# Point mutations in an antibody Fv designed against the UPF0349 protein AUC31_04210

The target was AUC31_04210, a small bacterial protein of the UPF0349 family. The site addressed by the antibody Fv combined a helical surface rich in lysine and glutamate with a short loop and the nearby N-terminus.

Target sequence: MNPIIEFCMSNLANGSEESFAKLEQDPNLDVLEYGCLSYCSQCAESLFALVNGEIVEADTPEELTKKIYEFIEENPLF

Starting design: VH: EVTLKESGPALVKPTQTLTLTCTFSGFSLSTPLVGIGWIRQPPGKALEWLANIDSNDVKYYNPSLKNRLTISKDTSKNQVVLTMTNMDPVDTATYYCARIRSFSFDVWGQGTMVTVSS VL: DIQMTQSPSSLSASVGDRVTITCLASEDIDFFLAWYQQKPGKAPKLLIYAADDLQSGVPSRFSGSGSGTDYTLTISSLQPEDFATYYCQQSYDYPWTFGGGTKVEIK

All structures and binding outcomes reported here were predicted computationally, and none was measured experimentally. Residues are numbered sequentially along each chain, not by an antibody scheme. Antibody residues carry the prefix VH or VL, and residues without a prefix belong to the target.

In the starting design, VH D54 and VH N56 hydrogen-bonded to N28 in the target loop, with VH N56 also reaching N2 and VH V58 resting against P27. VH L33 lay among N28, Y69 and I72, while VH F103 met Y69 and VH R101 formed a salt bridge with E73. On the light-chain side, VL D30, VL F31 and VL F32 covered the helical surface, VL D52 and VL D53 paired with K66, and VL Y92 engaged K22.

Each step applied a mutation to the baseline, the best design up to that point, and was ranked against it.

## Step 1: VL D53H

With VL D53H in CDR-L2, the design ranked far lower than the baseline. The aspartate had formed a salt bridge with K66, although it also lay near the like-charged E70. The variant could not be placed reliably on the target, so its contacts were unknown. Histidine is mostly uncharged at neutral pH, and losing the attraction to K66 probably outweighed any relief from E70. The aspartate was retained.

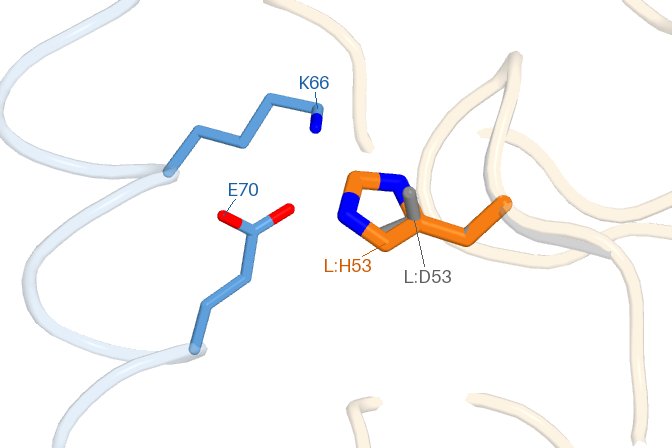
VL D53H overlaid on the baseline pose near K66 and E70, with the old side chain in gray, the new one in orange and target residues in blue. The close-ups each come from a single predicted structure, whose polar contacts are dashed; some don't hold up in repeat predictions, and the text doesn't count them.

## Step 2: VH D54Q

The CDR-H2 mutation VH D54Q ranked far lower and was discarded. The aspartate had hydrogen-bonded to N28, whereas the glutamine variant had no dependable predicted pose. Glutamine can also form hydrogen bonds, but it is neutral and longer by a methylene group. The interaction with N28 may therefore have depended on the reach or the charge of the shorter carboxylate.

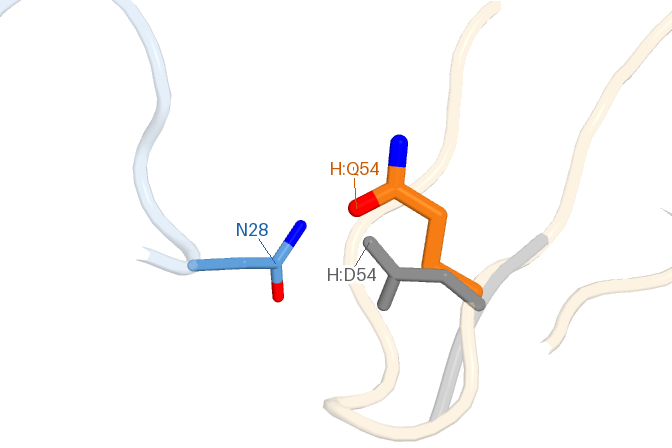
VH D54Q overlaid on the baseline pose beside target residue N28.

## Step 3: VL D53K

VL D53K ranked far below the baseline, which remained the starting design. The mutation put a positive charge where the aspartate had paired with K66, and the resulting binding mode was uncertain. Lysine might in principle have attracted E70, but it would also be expected to repel K66. Taken with the histidine result, this suggested that the acidic partner for K66 was what mattered at this position.

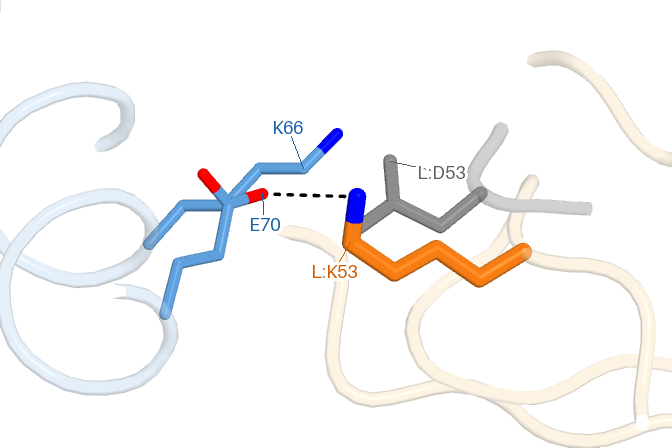
VL D53K with target residues K66 and E70.

## Step 4: VH S102T

Introducing VH S102T into CDR-H3 gave a design that ranked far lower, and serine was kept. The serine had only grazed E73, and no trustworthy pose emerged for the threonine variant. So slight a contact did not explain so large a loss. Threonine preserves the hydroxyl but adds a β-branch, which could have disturbed the loop between VH R101 and VH F103, both of which engaged the target.

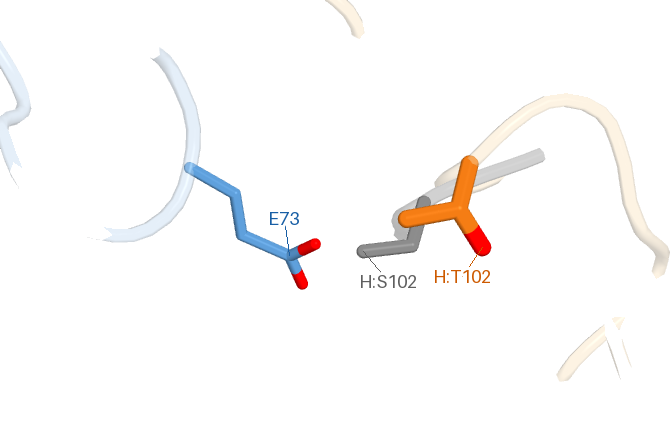
VH S102T beside target residue E73.

## Step 5: VH L33F

The variant carrying VH L33F in CDR-H1 ranked far lower and was set aside. Leucine had nestled against N28, Y69 and I72, spanning the target's loop and helix, but with phenylalanine the complex could not be modelled with confidence. Since both residues are hydrophobic, shape was the likelier cause. A larger, rigid ring may not have fitted the space that accommodated leucine.

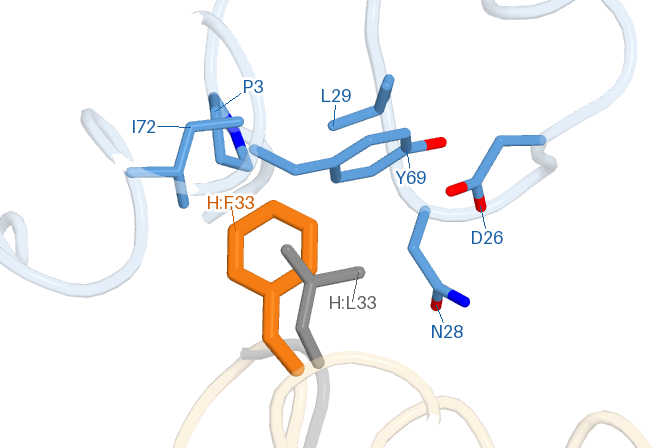
VH L33F overlaid on the baseline pose among P3, D26, N28, L29, Y69 and I72.

## Step 6: VL F32I

VL F32I, in CDR-L1, ranked far lower, leaving the baseline unchanged. The phenylalanine had lain against K22, T65 and Y69, while the placement of the isoleucine variant was too uncertain to assign contacts. An aromatic ring offers a broad face to a lysine chain or another ring. The shorter, branched isoleucine probably could not cover the same surface.

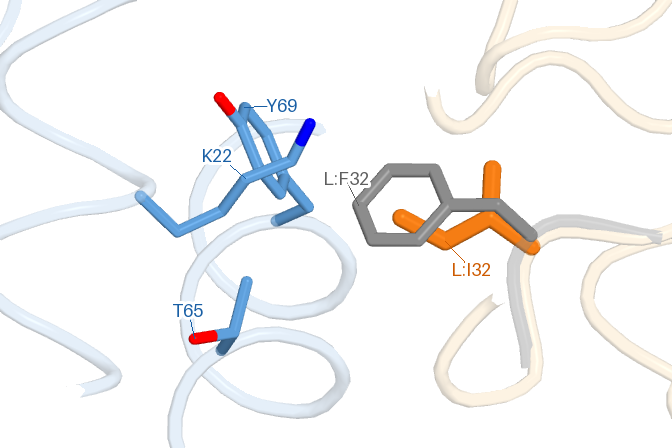
VL F32I overlaid on the baseline pose with K22, T65 and Y69.

## Step 7: VH P32V

With VH P32V in CDR-H1, the design ranked higher and became the new baseline. Proline had made only glancing contact with M1, whereas valine packed against P3. A small aliphatic side chain suits the nonpolar ring of P3, and this contact plausibly accounted for the gain. Releasing the backbone constraint of the antibody's proline may also have contributed.

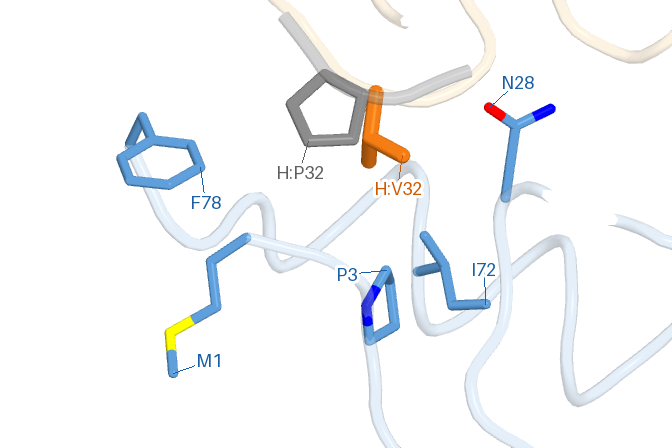
VH P32V with target residues M1, P3, N28, I72 and F78.

## Step 8: VL Y92E

The CDR-L3 mutation VL Y92E ranked about level with the baseline and was not carried forward. Tyrosine had packed against K22, and glutamate replaced that packing with a salt bridge to the same lysine. A backbone hydrogen bond with K22 was present in both designs. Either the side-chain interactions were of similar value, or the shared backbone bond mattered more than they did.

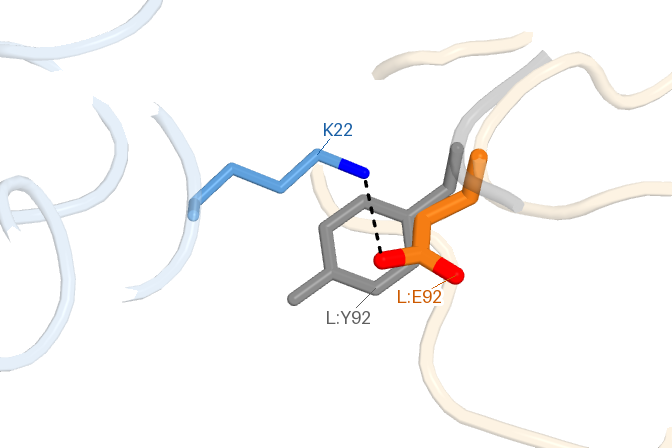
VL Y92E beside target residue K22.

## Step 9: VH V58Y

VH V58Y, in CDR-H2, ranked higher and joined VH P32V in the baseline. Valine had touched P27 alone, while tyrosine lay against both P27 and N28. A side chain larger than valine probably covered this loop more effectively, although the comparison did not separate a better fit on P27 from the added contact with N28.

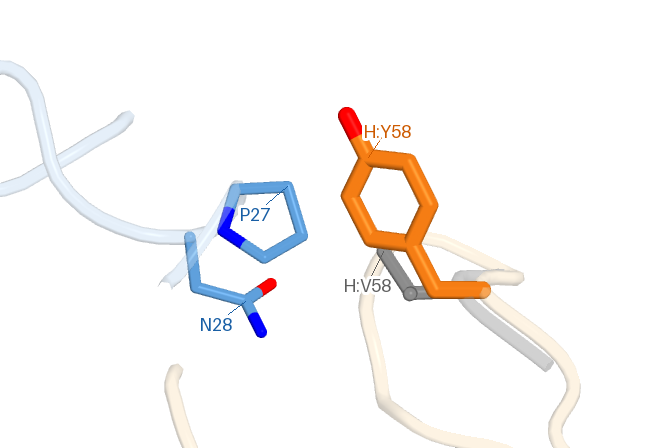
VH V58Y with target residues P27 and N28.

## Step 10: VL D30W

Introducing VL D30W into CDR-L1 gave a design that ranked higher, and the mutation was carried forward. The aspartate had sat against E62, bringing like charges together. Tryptophan kept contact with E62 without that repulsion and extended to E18, K22 and T65. Its broad indole ring presumably suited the aliphatic portions of these polar side chains.

The surrounding contacts also shifted. VL F31 moved from E62 to T65, VL F32 lost its packing against T65 and Y69, and VL D28 came close to the like-charged E62. The gain was thus the net result of changes across CDR-L1.

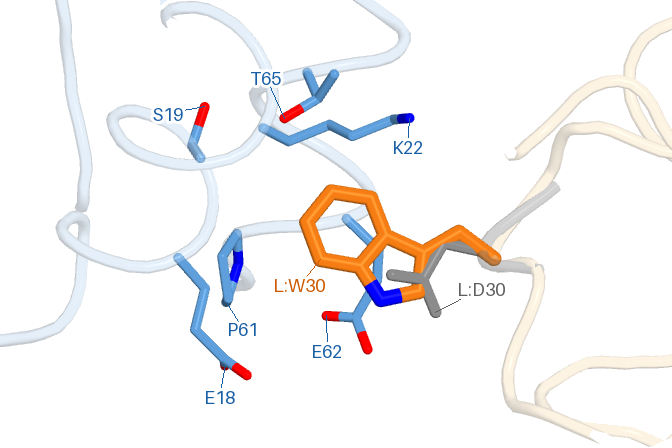
VL D30W among target residues E18, S19, K22, P61, E62 and T65.

## Step 11: VH Y58I

VH Y58I left the ranking essentially unchanged, so tyrosine stayed in the baseline. Isoleucine preserved the contact with P27 but not that with N28. Neither the aromatic ring nor its reach to N28 therefore appeared essential. Tyrosine and isoleucine are both larger than the original valine, which made fuller coverage of P27 the more consistent explanation for this position.

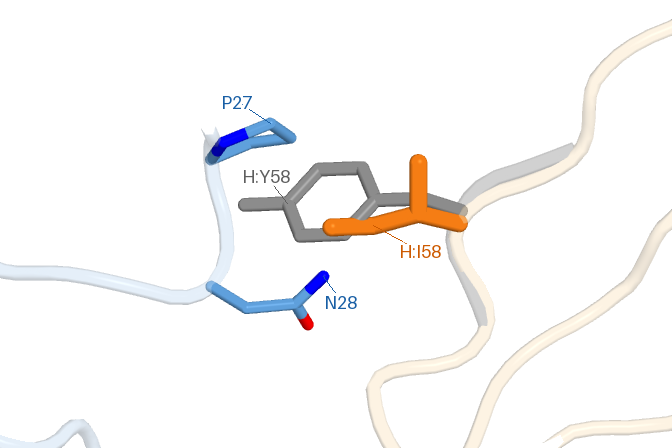
VH Y58I with target residues P27 and N28.

## Step 12: VL W30L

The VL W30L variant ranked far lower and was discarded. Leucine retained the contact with E62 but gave up those with E18, K22 and T65. VL F31 shifted from T65 back to E62, VL F32 regained T65, and VL D28 came near the like-charged E18. Hydrophobicity alone appeared insufficient here, probably because leucine could not span the surface covered by the indole.

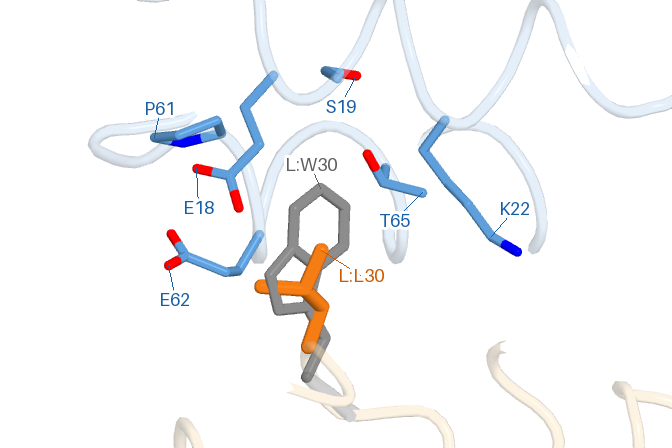
VL W30L among target residues E18, S19, K22, P61, E62 and T65.

## Step 13: VH N56Y

With VH N56Y in CDR-H2, the design ranked lower, and asparagine was retained. The asparagine had hydrogen-bonded to N2 and N28. Tyrosine bonded to N2 and to the backbone of M1 and N2, and it packed against N2 and N28, but the hydrogen bond to N28 was lost. That bond may have been worth more than the added contacts at the N-terminus, since chain ends are often mobile and costly to hold in place.

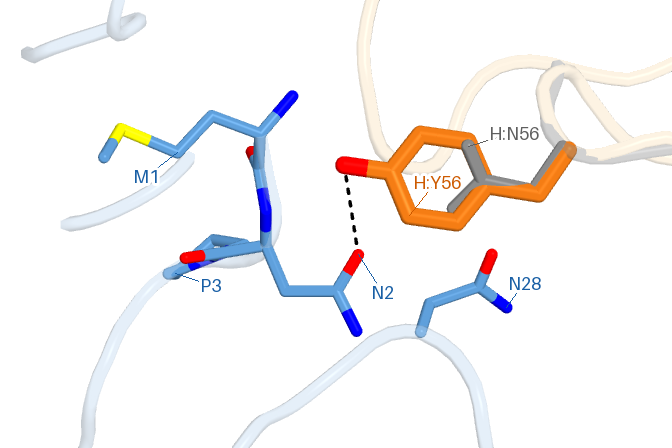
VH N56Y with target residues M1, N2, P3 and N28.

## Step 14: VL D28Y

VL D28Y, in CDR-L1, ranked on a par with the baseline and was not adopted. The aspartate had been close to the like-charged E62, while tyrosine made no persistent contact with the target. The repulsion was probably weak, as would be expected at the edge of an interface where water screens charges, and so little was gained by removing it.

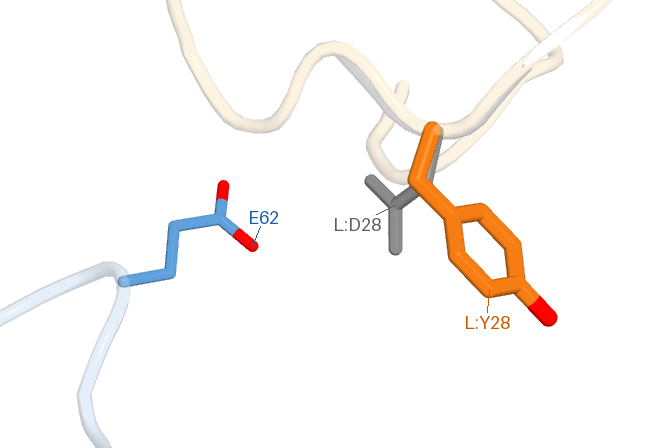
VL D28Y with target residue E62.

## Step 15: VL W30S

The mutation VL W30S ranked lower, and the baseline kept its tryptophan. Serine touched only E62, losing E18, K22 and T65. VL F31 again exchanged T65 for E62, and VL F32 recovered both T65 and Y69. As with leucine, the loss of the broad indole contact was the likely cost. The drop was smaller than with leucine, perhaps because VL F32 regained Y69 and VL D28 did not approach E18.

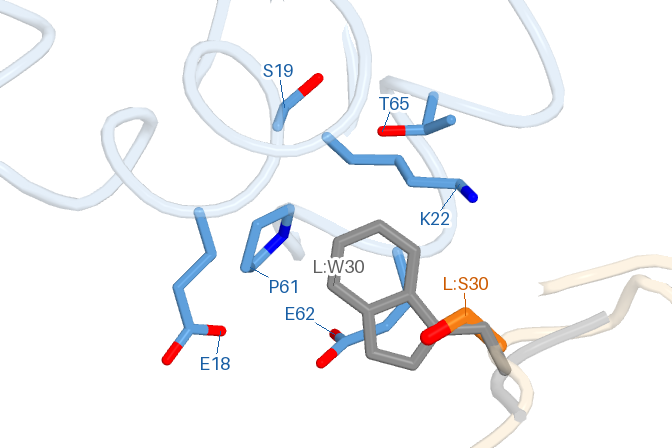
VL W30S among target residues E18, S19, K22, P61, E62 and T65.

## VH P32V + VH V58Y + VL D30W

The best design overall combined VH P32V + VH V58Y + VL D30W. It ranked far higher than the starting design, and its interface was predicted with confidence.

Final design: VH: EVTLKESGPALVKPTQTLTLTCTFSGFSLSTVLVGIGWIRQPPGKALEWLANIDSNDYKYYNPSLKNRLTISKDTSKNQVVLTMTNMDPVDTATYYCARIRSFSFDVWGQGTMVTVSS VL: DIQMTQSPSSLSASVGDRVTITCLASEDIWFFLAWYQQKPGKAPKLLIYAADDLQSGVPSRFSGSGSGTDYTLTISSLQPEDFATYYCQQSYDYPWTFGGGTKVEIK

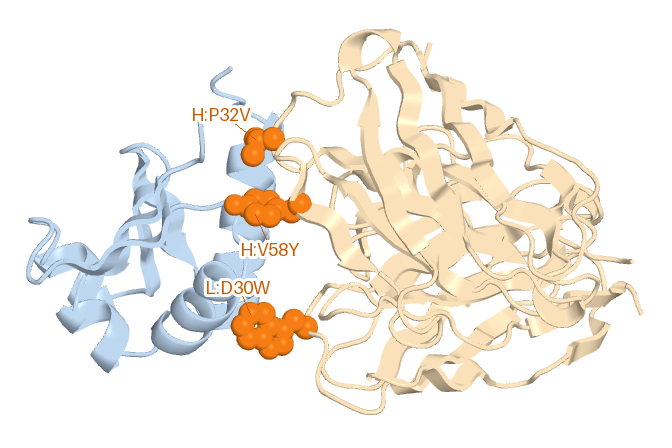
The final complex, with the target in pale blue, the Fv in pale orange and the side chains that differ from the starting design as orange spheres.

Around the target's loop and N-terminus, the predictions favored short hydrogen-bonding partners for N28, namely VH D54 and VH N56, surrounded by well-fitted packing residues. These were valine at VH 32 against P3, leucine at VH 33 between the loop and the helix, and tyrosine or isoleucine at VH 58 over P27. Beside the salt bridge from VH R101 to E73, serine was preferred at VH 102, where it hydrogen-bonded to E73 in the final model.

On the helical surface, the predictions favored tryptophan at VL 30, phenylalanine at VL 32, and an acidic residue at VL 53 to join VL D52 at K66. VL 92 accepted either tyrosine or glutamate against K22, and VL 28 tolerated the loss of its charge. The changes to avoid, as modelled, were neutralizing or reversing the charge at VL 53, replacing the aromatic residues at VL 30 and VL 32 with smaller ones, and enlarging the side chains at VH 33, VH 54, VH 56 or VH 102.